Client: The target is a response regulator transcription factor from Sphingobacteriales: MVKRILIIEDDPGILELLYFIFETEGYKVDGFLKGKSAADITLLKPDLIILDIRIEGFAQTGDQICADLKAIIPPYNTPVLLLSAEKNLSQLAAACFSDSFLAKPFDLNTLLKRVSELAA

My starting nanobody, numbered sequentially like the target, is: QVQLVESGGGLVQTGGSLRLSCAASGRTSDILETGWFRQAPGKEREFVSSITRNLGRTFYANSVKGRFTISRDNAKNTVYLQMNSLKAEDTAVYYCAAAVRFPRDRDAPENYAYWGQGTQVTVSS

A model of the two together, with the target as the first chain:
Amino acid sequence: MVKRILIIEDDPGILELLYFIFETEGYKVDGFLKGKSAADITLLKPDLIILDIRIEGFAQTGDQICADLKAIIPPYNTPVLLLSAEKNLSQLAAACFSDSFLAKPFDLNTLLKRVSELAA
Amino acid sequence: QVQLVESGGGLVQTGGSLRLSCAASGRTSDILETGWFRQAPGKEREFVSSITRNLGRTFYANSVKGRFTISRDNAKNTVYLQMNSLKAEDTAVYYCAAAVRFPRDRDAPENYAYWGQGTQVTVSS
Repeated sequence: MVKRILIIEDDPGILELLYFIFETEGYKVDGFLKGKSAADITLLKPDLIILDIRIEGFAQTGDQICADLKAIIPPYNTPVLLLSAEKNLSQLAAACFSDSFLAKPFDLNTLLKRVSELAA
Repeated sequence: QVQLVESGGGLVQTGGSLRLSCAASGRTSDILETGWFRQAPGKEREFVSSITRNLGRTFYANSVKGRFTISRDNAKNTVYLQMNSLKAEDTAVYYCAAAVRFPRDRDAPENYAYWGQGTQVTVSS
């Protein structure tokens, strides 16, 4: 019943803010500074995945991780939200088949609404 | 690589106070949450308290809430546990632990990447 959110965000201030906000809304949150492969993400059994596109020190970008998640067989249905400052965010989201995206800087109420709709 | 060193343990009478310190060195910029666990003889290691890096949010086990206060000094890379109104059941080895992620279950020791050697707290009548 409690929904689980997995977040990969290499800015520690943004990551802690997201961790606090989603916990306050009743989610269980796994927040990571470091990147994780699609395989490692699935082992944590999240109900929603939030990825930054640029992930310092990791071999894959968030859109590449999303593409890997969407390529899993049999289909992996956990929704993916991209959260990024990249100028071509909408194009990258479409190319990796993310379920949603939101540009940085973002409005917190918009993020919360988007997440509640995806996690429903 | 993070090293954690606890200090401040000792022998104290019931109702007394102690302050534990946990000094972190190495790649301390990777630490997102620092906490205290304790282990009494014959028991599993249990969560006591934790504090987050940026917002300073604090968490406490029910058994210590109201008696223990966690705090930190970021300039010194040190986390403190002020233990007041000590009881015999507080007797344990106290371990400092650091997480390099925000843990889903902060009371689960497996979610903490780094551990100190422990400091003994003994509460006598």

Consultant: Every structure and outcome here comes from computational prediction, not from an assay.

Client: How would R106Y change the binder's engagement with the target?

Consultant: It weakens predicted engagement. Arg106 in CDR3 hydrogen-bonds to target Tyr19 and forms a salt bridge with Glu23. Tyrosine lacks the charge for that bridge, which may be why no reliable pose emerges.

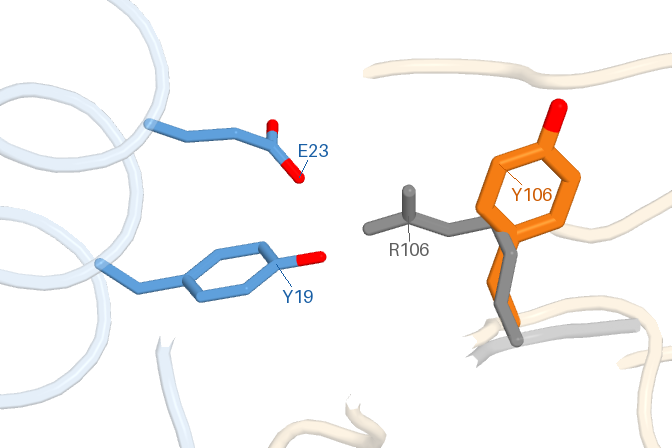
R106Y beside target Tyr19 and Glu23, with the old side chain gray, the new one orange and target residues blue. Dashes in these pictures mark polar contacts in a single prediction; only those that persist from model to model count as bonds in the text.

Client: Up, down, or flat: binding after V100E?

Consultant: Up, as modelled. Val100 in CDR3 has no consistent target contact, and glutamate only grazes target Leu33. However, binder Asp30 gains a salt bridge with target Lys34, so the benefit may be indirect. This variant becomes the running best.

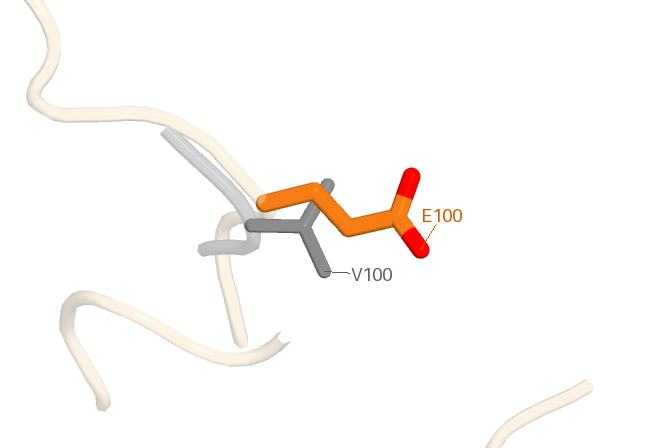
V100E, with no target residue near enough to draw.

Client: Hypothetically, would R104E make binding worse or better?

Consultant: Neither, by prediction. Arg104 in CDR3 forms a salt bridge with target Asp30 but sits near the like-charged Arg4. Glutamate reverses that arrangement, while binder Arg101 picks up a bridge to Asp30. The trades seem to cancel, and Arg104 stays.

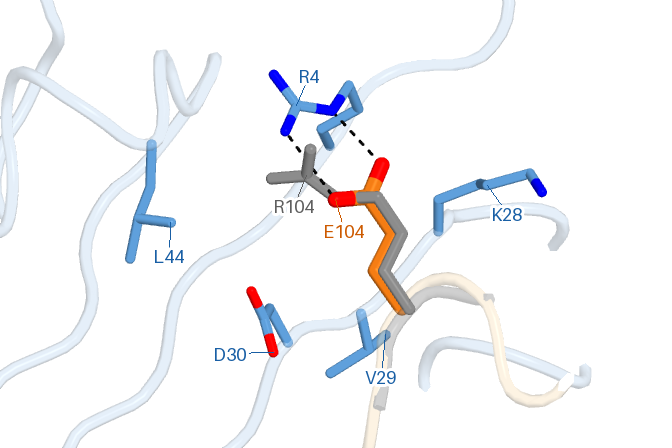
R104E among target Arg4, Lys28, Val29, Asp30 and Leu44.

Client: How would G56N change the interaction?

Consultant: It likely wouldn't, computationally. Glycine and asparagine both just brush target Glu16 from CDR2, so Gly56 stays.

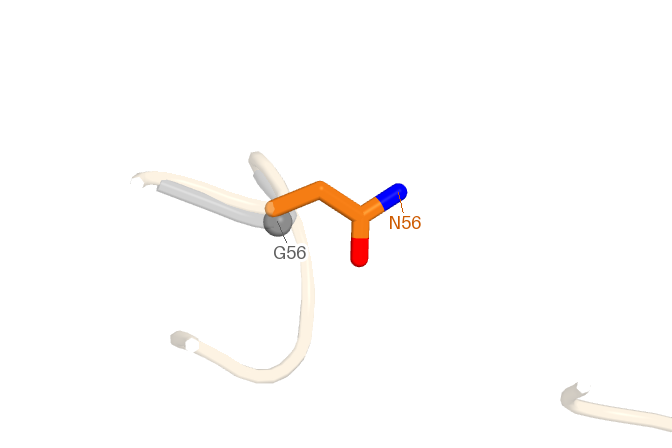
G56N, with no target residue within drawing range.

Client: Can I order R101Y without worrying about losing binding?

Consultant: On the predictions, yes: binding should improve. Both residues rest against target Phe32 from CDR3, but an aromatic ring plausibly suits that surface better than a flexible, charged chain. Tyr101 joins Glu100 in the running best.

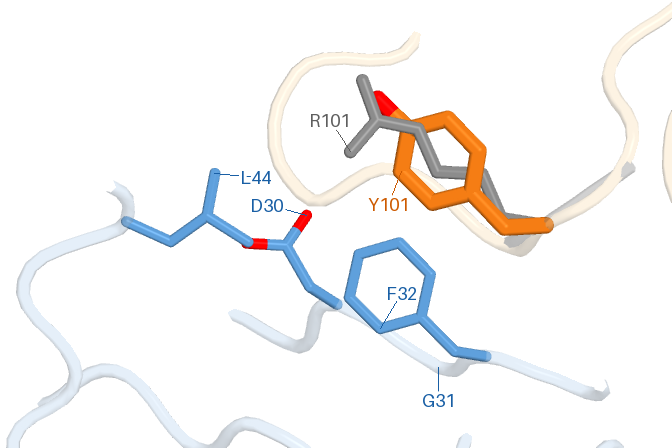
R101Y near target Asp30, Gly31, Phe32 and Leu44.

Client: What's the binding outcome of R104Y?

Consultant: A predicted reduction. Tyrosine keeps the packing along the target's strands and the backbone hydrogen bonds with Val29 and Asp30, but loses the Asp30 salt bridge and a hydrogen bond to Leu44's backbone. Since glutamate was tolerated, having a charge partner may matter more than the sign.

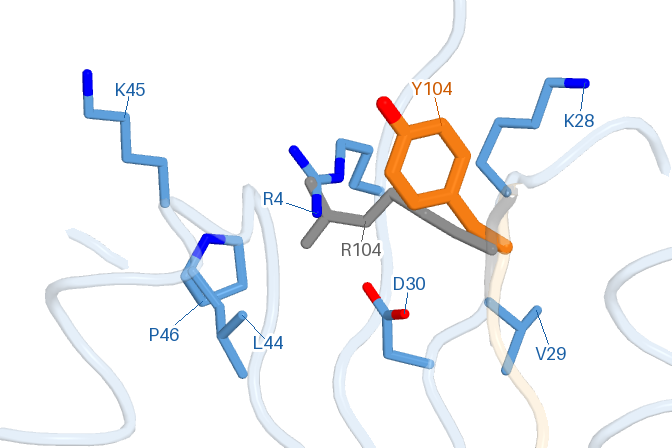
R104Y with target Arg4, Lys28, Val29, Asp30 and Leu44.

Client: How would I31V change engagement?

Consultant: Predicted engagement is essentially unchanged. Neither side chain at this CDR1 position touches the target consistently, so Ile31 stays.

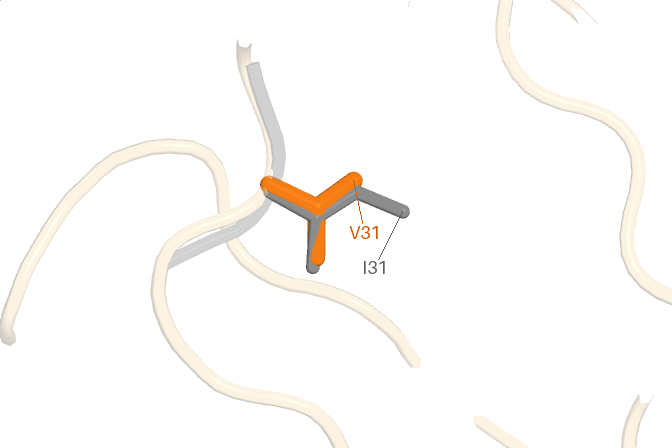
I31V, with no target residue close enough to show.

Client: Up, down, or flat after F102T?

Consultant: Sharply down, in the prediction. Phe102 in CDR3 nestles against Leu15, Glu16 and Tyr19 on a target helix, and its backbone hydrogen-bonds to that of Gly31. Small, polar threonine probably cannot fill that space, and the pose becomes uncertain.

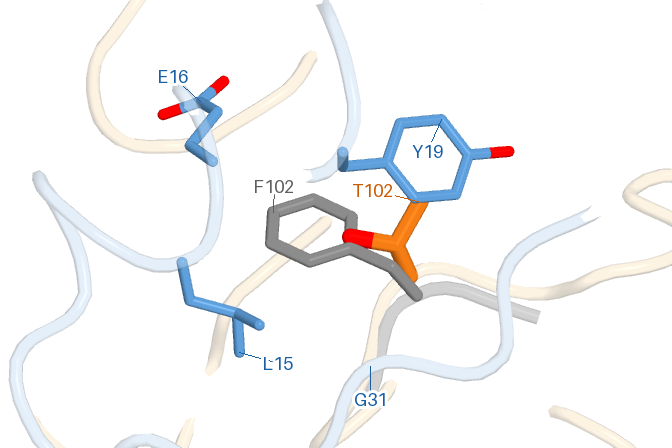
F102T beside target Leu15, Glu16, Tyr19 and Gly31.

Client: Would D30G make the binder worse or better?

Consultant: Worse, as computed. Binder Asp30 in CDR1 pairs with target Lys34, whereas glycine merely skims Leu33. That supports the idea that this salt bridge contributes.

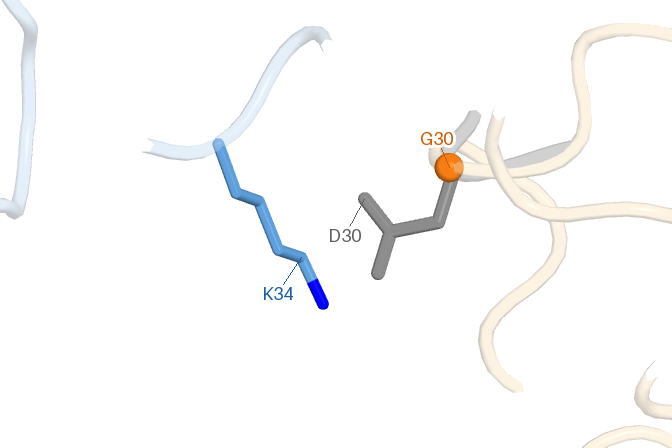
D30G opposite target Lys34.

Client: How would E100T change the interaction?

Consultant: Little change is expected. In the running best, Glu100 has no persistent target contact, and neither does threonine. The earlier gain therefore seems not to require a negative charge here. Glu100 stays.

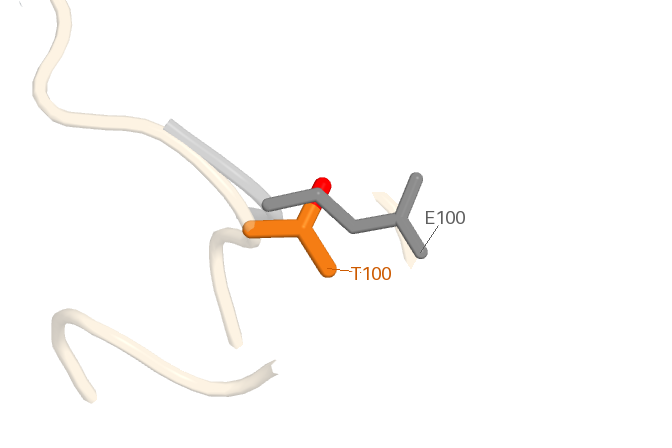
E100T, with no target residue near enough to appear.

Client: Can I order L32Q without risking binding?

Consultant: No, predicted binding drops steeply. Glutamine still lies against target Leu33, as CDR1's Leu32 does. Elsewhere, binder Arg53 leaves target Pro12 and binder Asn54 gains a hydrogen bond to target Glu16. A polar amide may suit this hydrophobic spot poorly, though the contacts don't fully explain so large a loss.

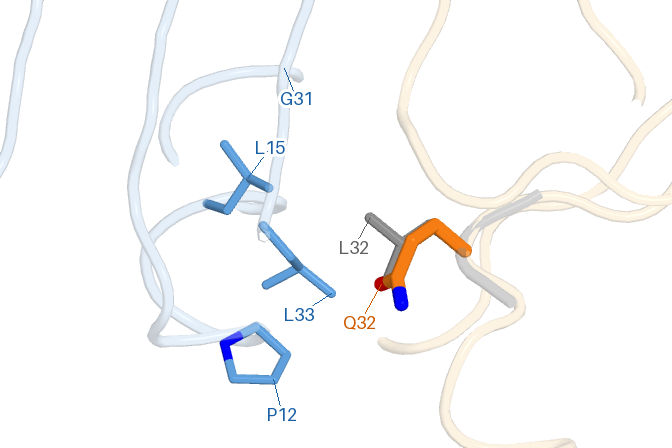
L32Q near target Pro12, Leu15, Gly31 and Leu33.

Client: What's the outcome of F102W?

Consultant: A large predicted reduction. Phenylalanine's fit against target Leu15, Glu16 and Tyr19 gives way to no dependable pose. With both smaller threonine and larger tryptophan faring badly, the site appears selective for size and shape.

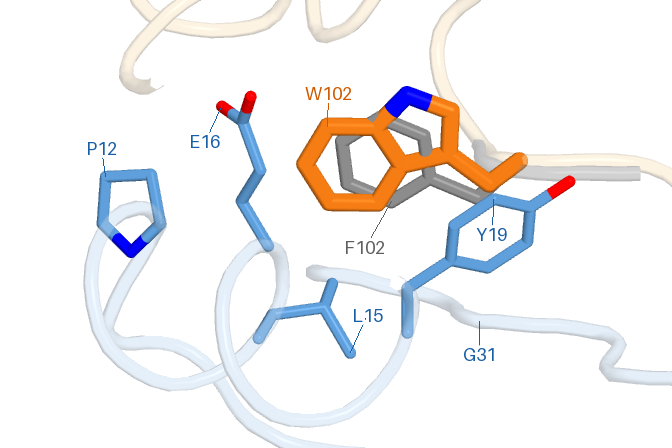
F102W with target Pro12, Leu15, Glu16, Tyr19 and Gly31.

Client: How would N54Y change engagement?

Consultant: It strengthens modelled engagement. This CDR2 position keeps its backbone hydrogen bond to target Glu16, but its packing moves from Glu16 to Pro12, which binder Arg53 vacates. Binder Glu33 also gains a hydrogen bond to target Tyr19. Aromatic rings sit well on proline, so either change could help. Tyr54 enters the running best.

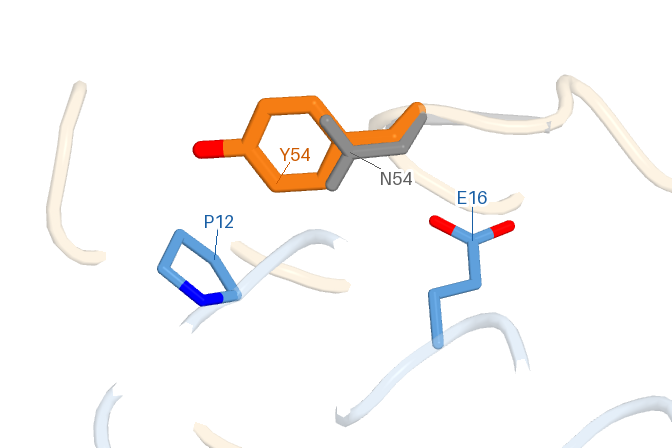
N54Y beside target Pro12 and Glu16.

Client: Up, down, or flat after Y101W?

Consultant: Flat, by prediction. Tryptophan keeps tyrosine's contact with target Phe32 and also reaches target Asp30, without evident benefit. Either ring seems adequate, and Tyr101 stays.

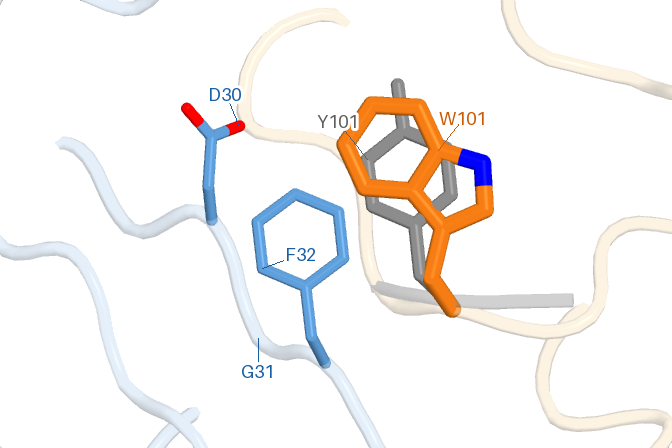
Y101W near target Asp30, Gly31 and Phe32.

Client: Would R57K be worse or better?

Consultant: Much worse, as modelled. Lysine preserves this CDR2 position's packing on target Phe20 but loses the Glu23 salt bridge. Binder Thr52 gains packing against target Glu16, while binder Glu33 loses its bond to target Tyr19. Arginine's reach and broad charged tip seem to matter beyond charge alone.

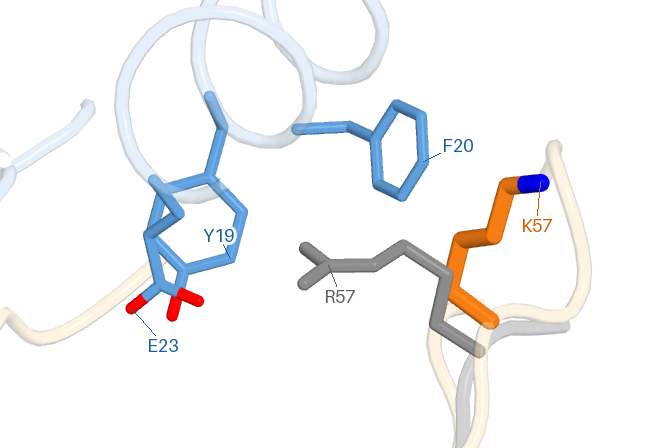
R57K with target Tyr19, Phe20 and Glu23.

Client: How would T52D change the interaction?

Consultant: It is predicted to weaken it greatly. Thr52 in CDR2 hydrogen-bonds to target Glu16. Aspartate probably replaces that bond with repulsion between two acids, and no convincing pose remains.

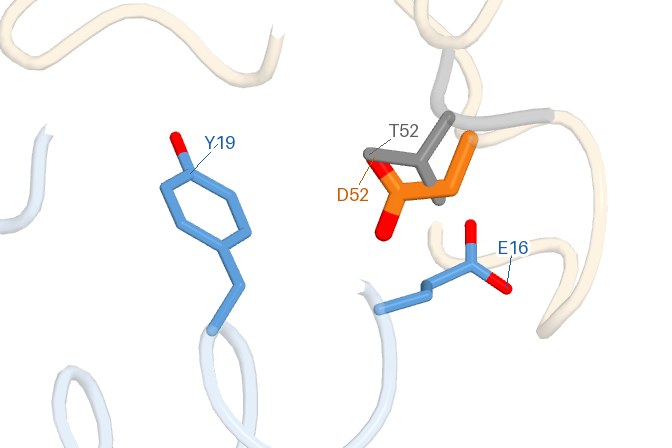
T52D beside target Glu16 and Tyr19.

Client: Can I order L55A without worrying about binding?

Consultant: No, binding is expected to drop. Alanine keeps this CDR2 position's backbone hydrogen bond and packing with target Glu16, but loses leucine's contact with Phe20, presumably because it is too short. Leu55 stays.

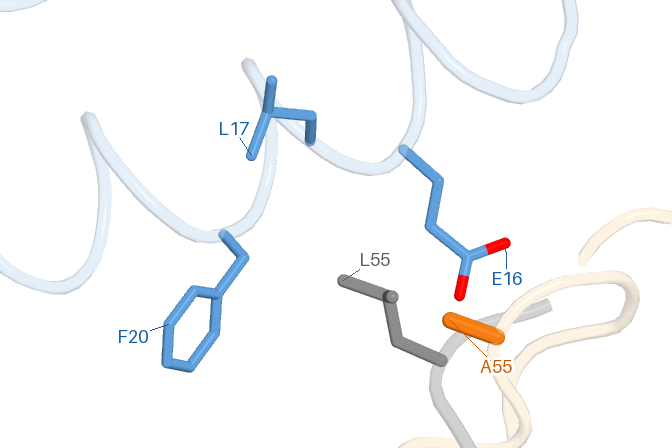
L55A near target Glu16, Leu17 and Phe20.

Client: Which design comes out best overall?

Consultant: The one carrying N54Y/V100E/R101Y, predicted to bind far better than the start, with a confidently modelled interface: QVQLVESGGGLVQTGGSLRLSCAASGRTSDILETGWFRQAPGKEREFVSSITRYLGRTFYANSVKGRFTISRDNAKNTVYLQMNSLKAEDTAVYYCAAAEYFPRDRDAPENYAYWGQGTQVTVSS

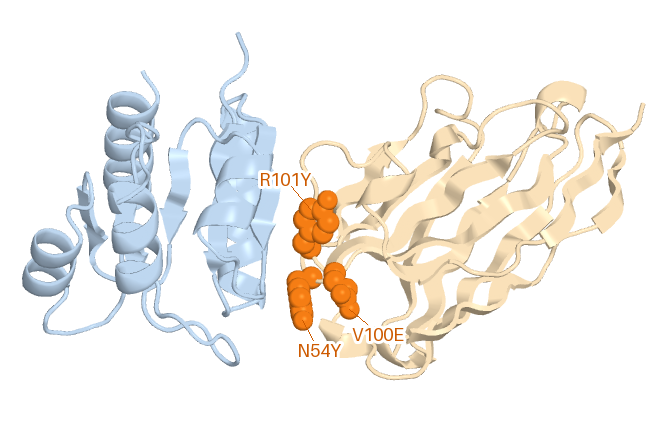
The final complex, with the target pale blue, the binder pale orange and side chains that differ from the start as orange spheres.

Client: So what does this target want from a binder?

Consultant: The predictions favor a close fit along its helix from Pro12 to Glu23. That means binder Phe102 against Leu15, Glu16 and Tyr19, a hydrogen-bond donor like Thr52 for Glu16, Tyr54 on Pro12, and a sizeable hydrophobic residue like Leu55 on Phe20. Binder Arg57 and Arg106 both pair with target Glu23.

Beyond the helix, they favor an aromatic at binder 101 for target Phe32, leucine at binder 32 for target Leu33, and an acid at binder 30 for target Lys34. Binder 104 accepts either charge between target Arg4 and Asp30. Binder 31 and 56 tolerate the modest changes tried, and at 100 glutamate and threonine do about equally well.

The mutations to avoid are those that resize Phe102, put an acid at 52, make Leu32 polar, shorten Leu55 or remove a salt bridge without replacing it, even by a swap as mild as arginine to lysine.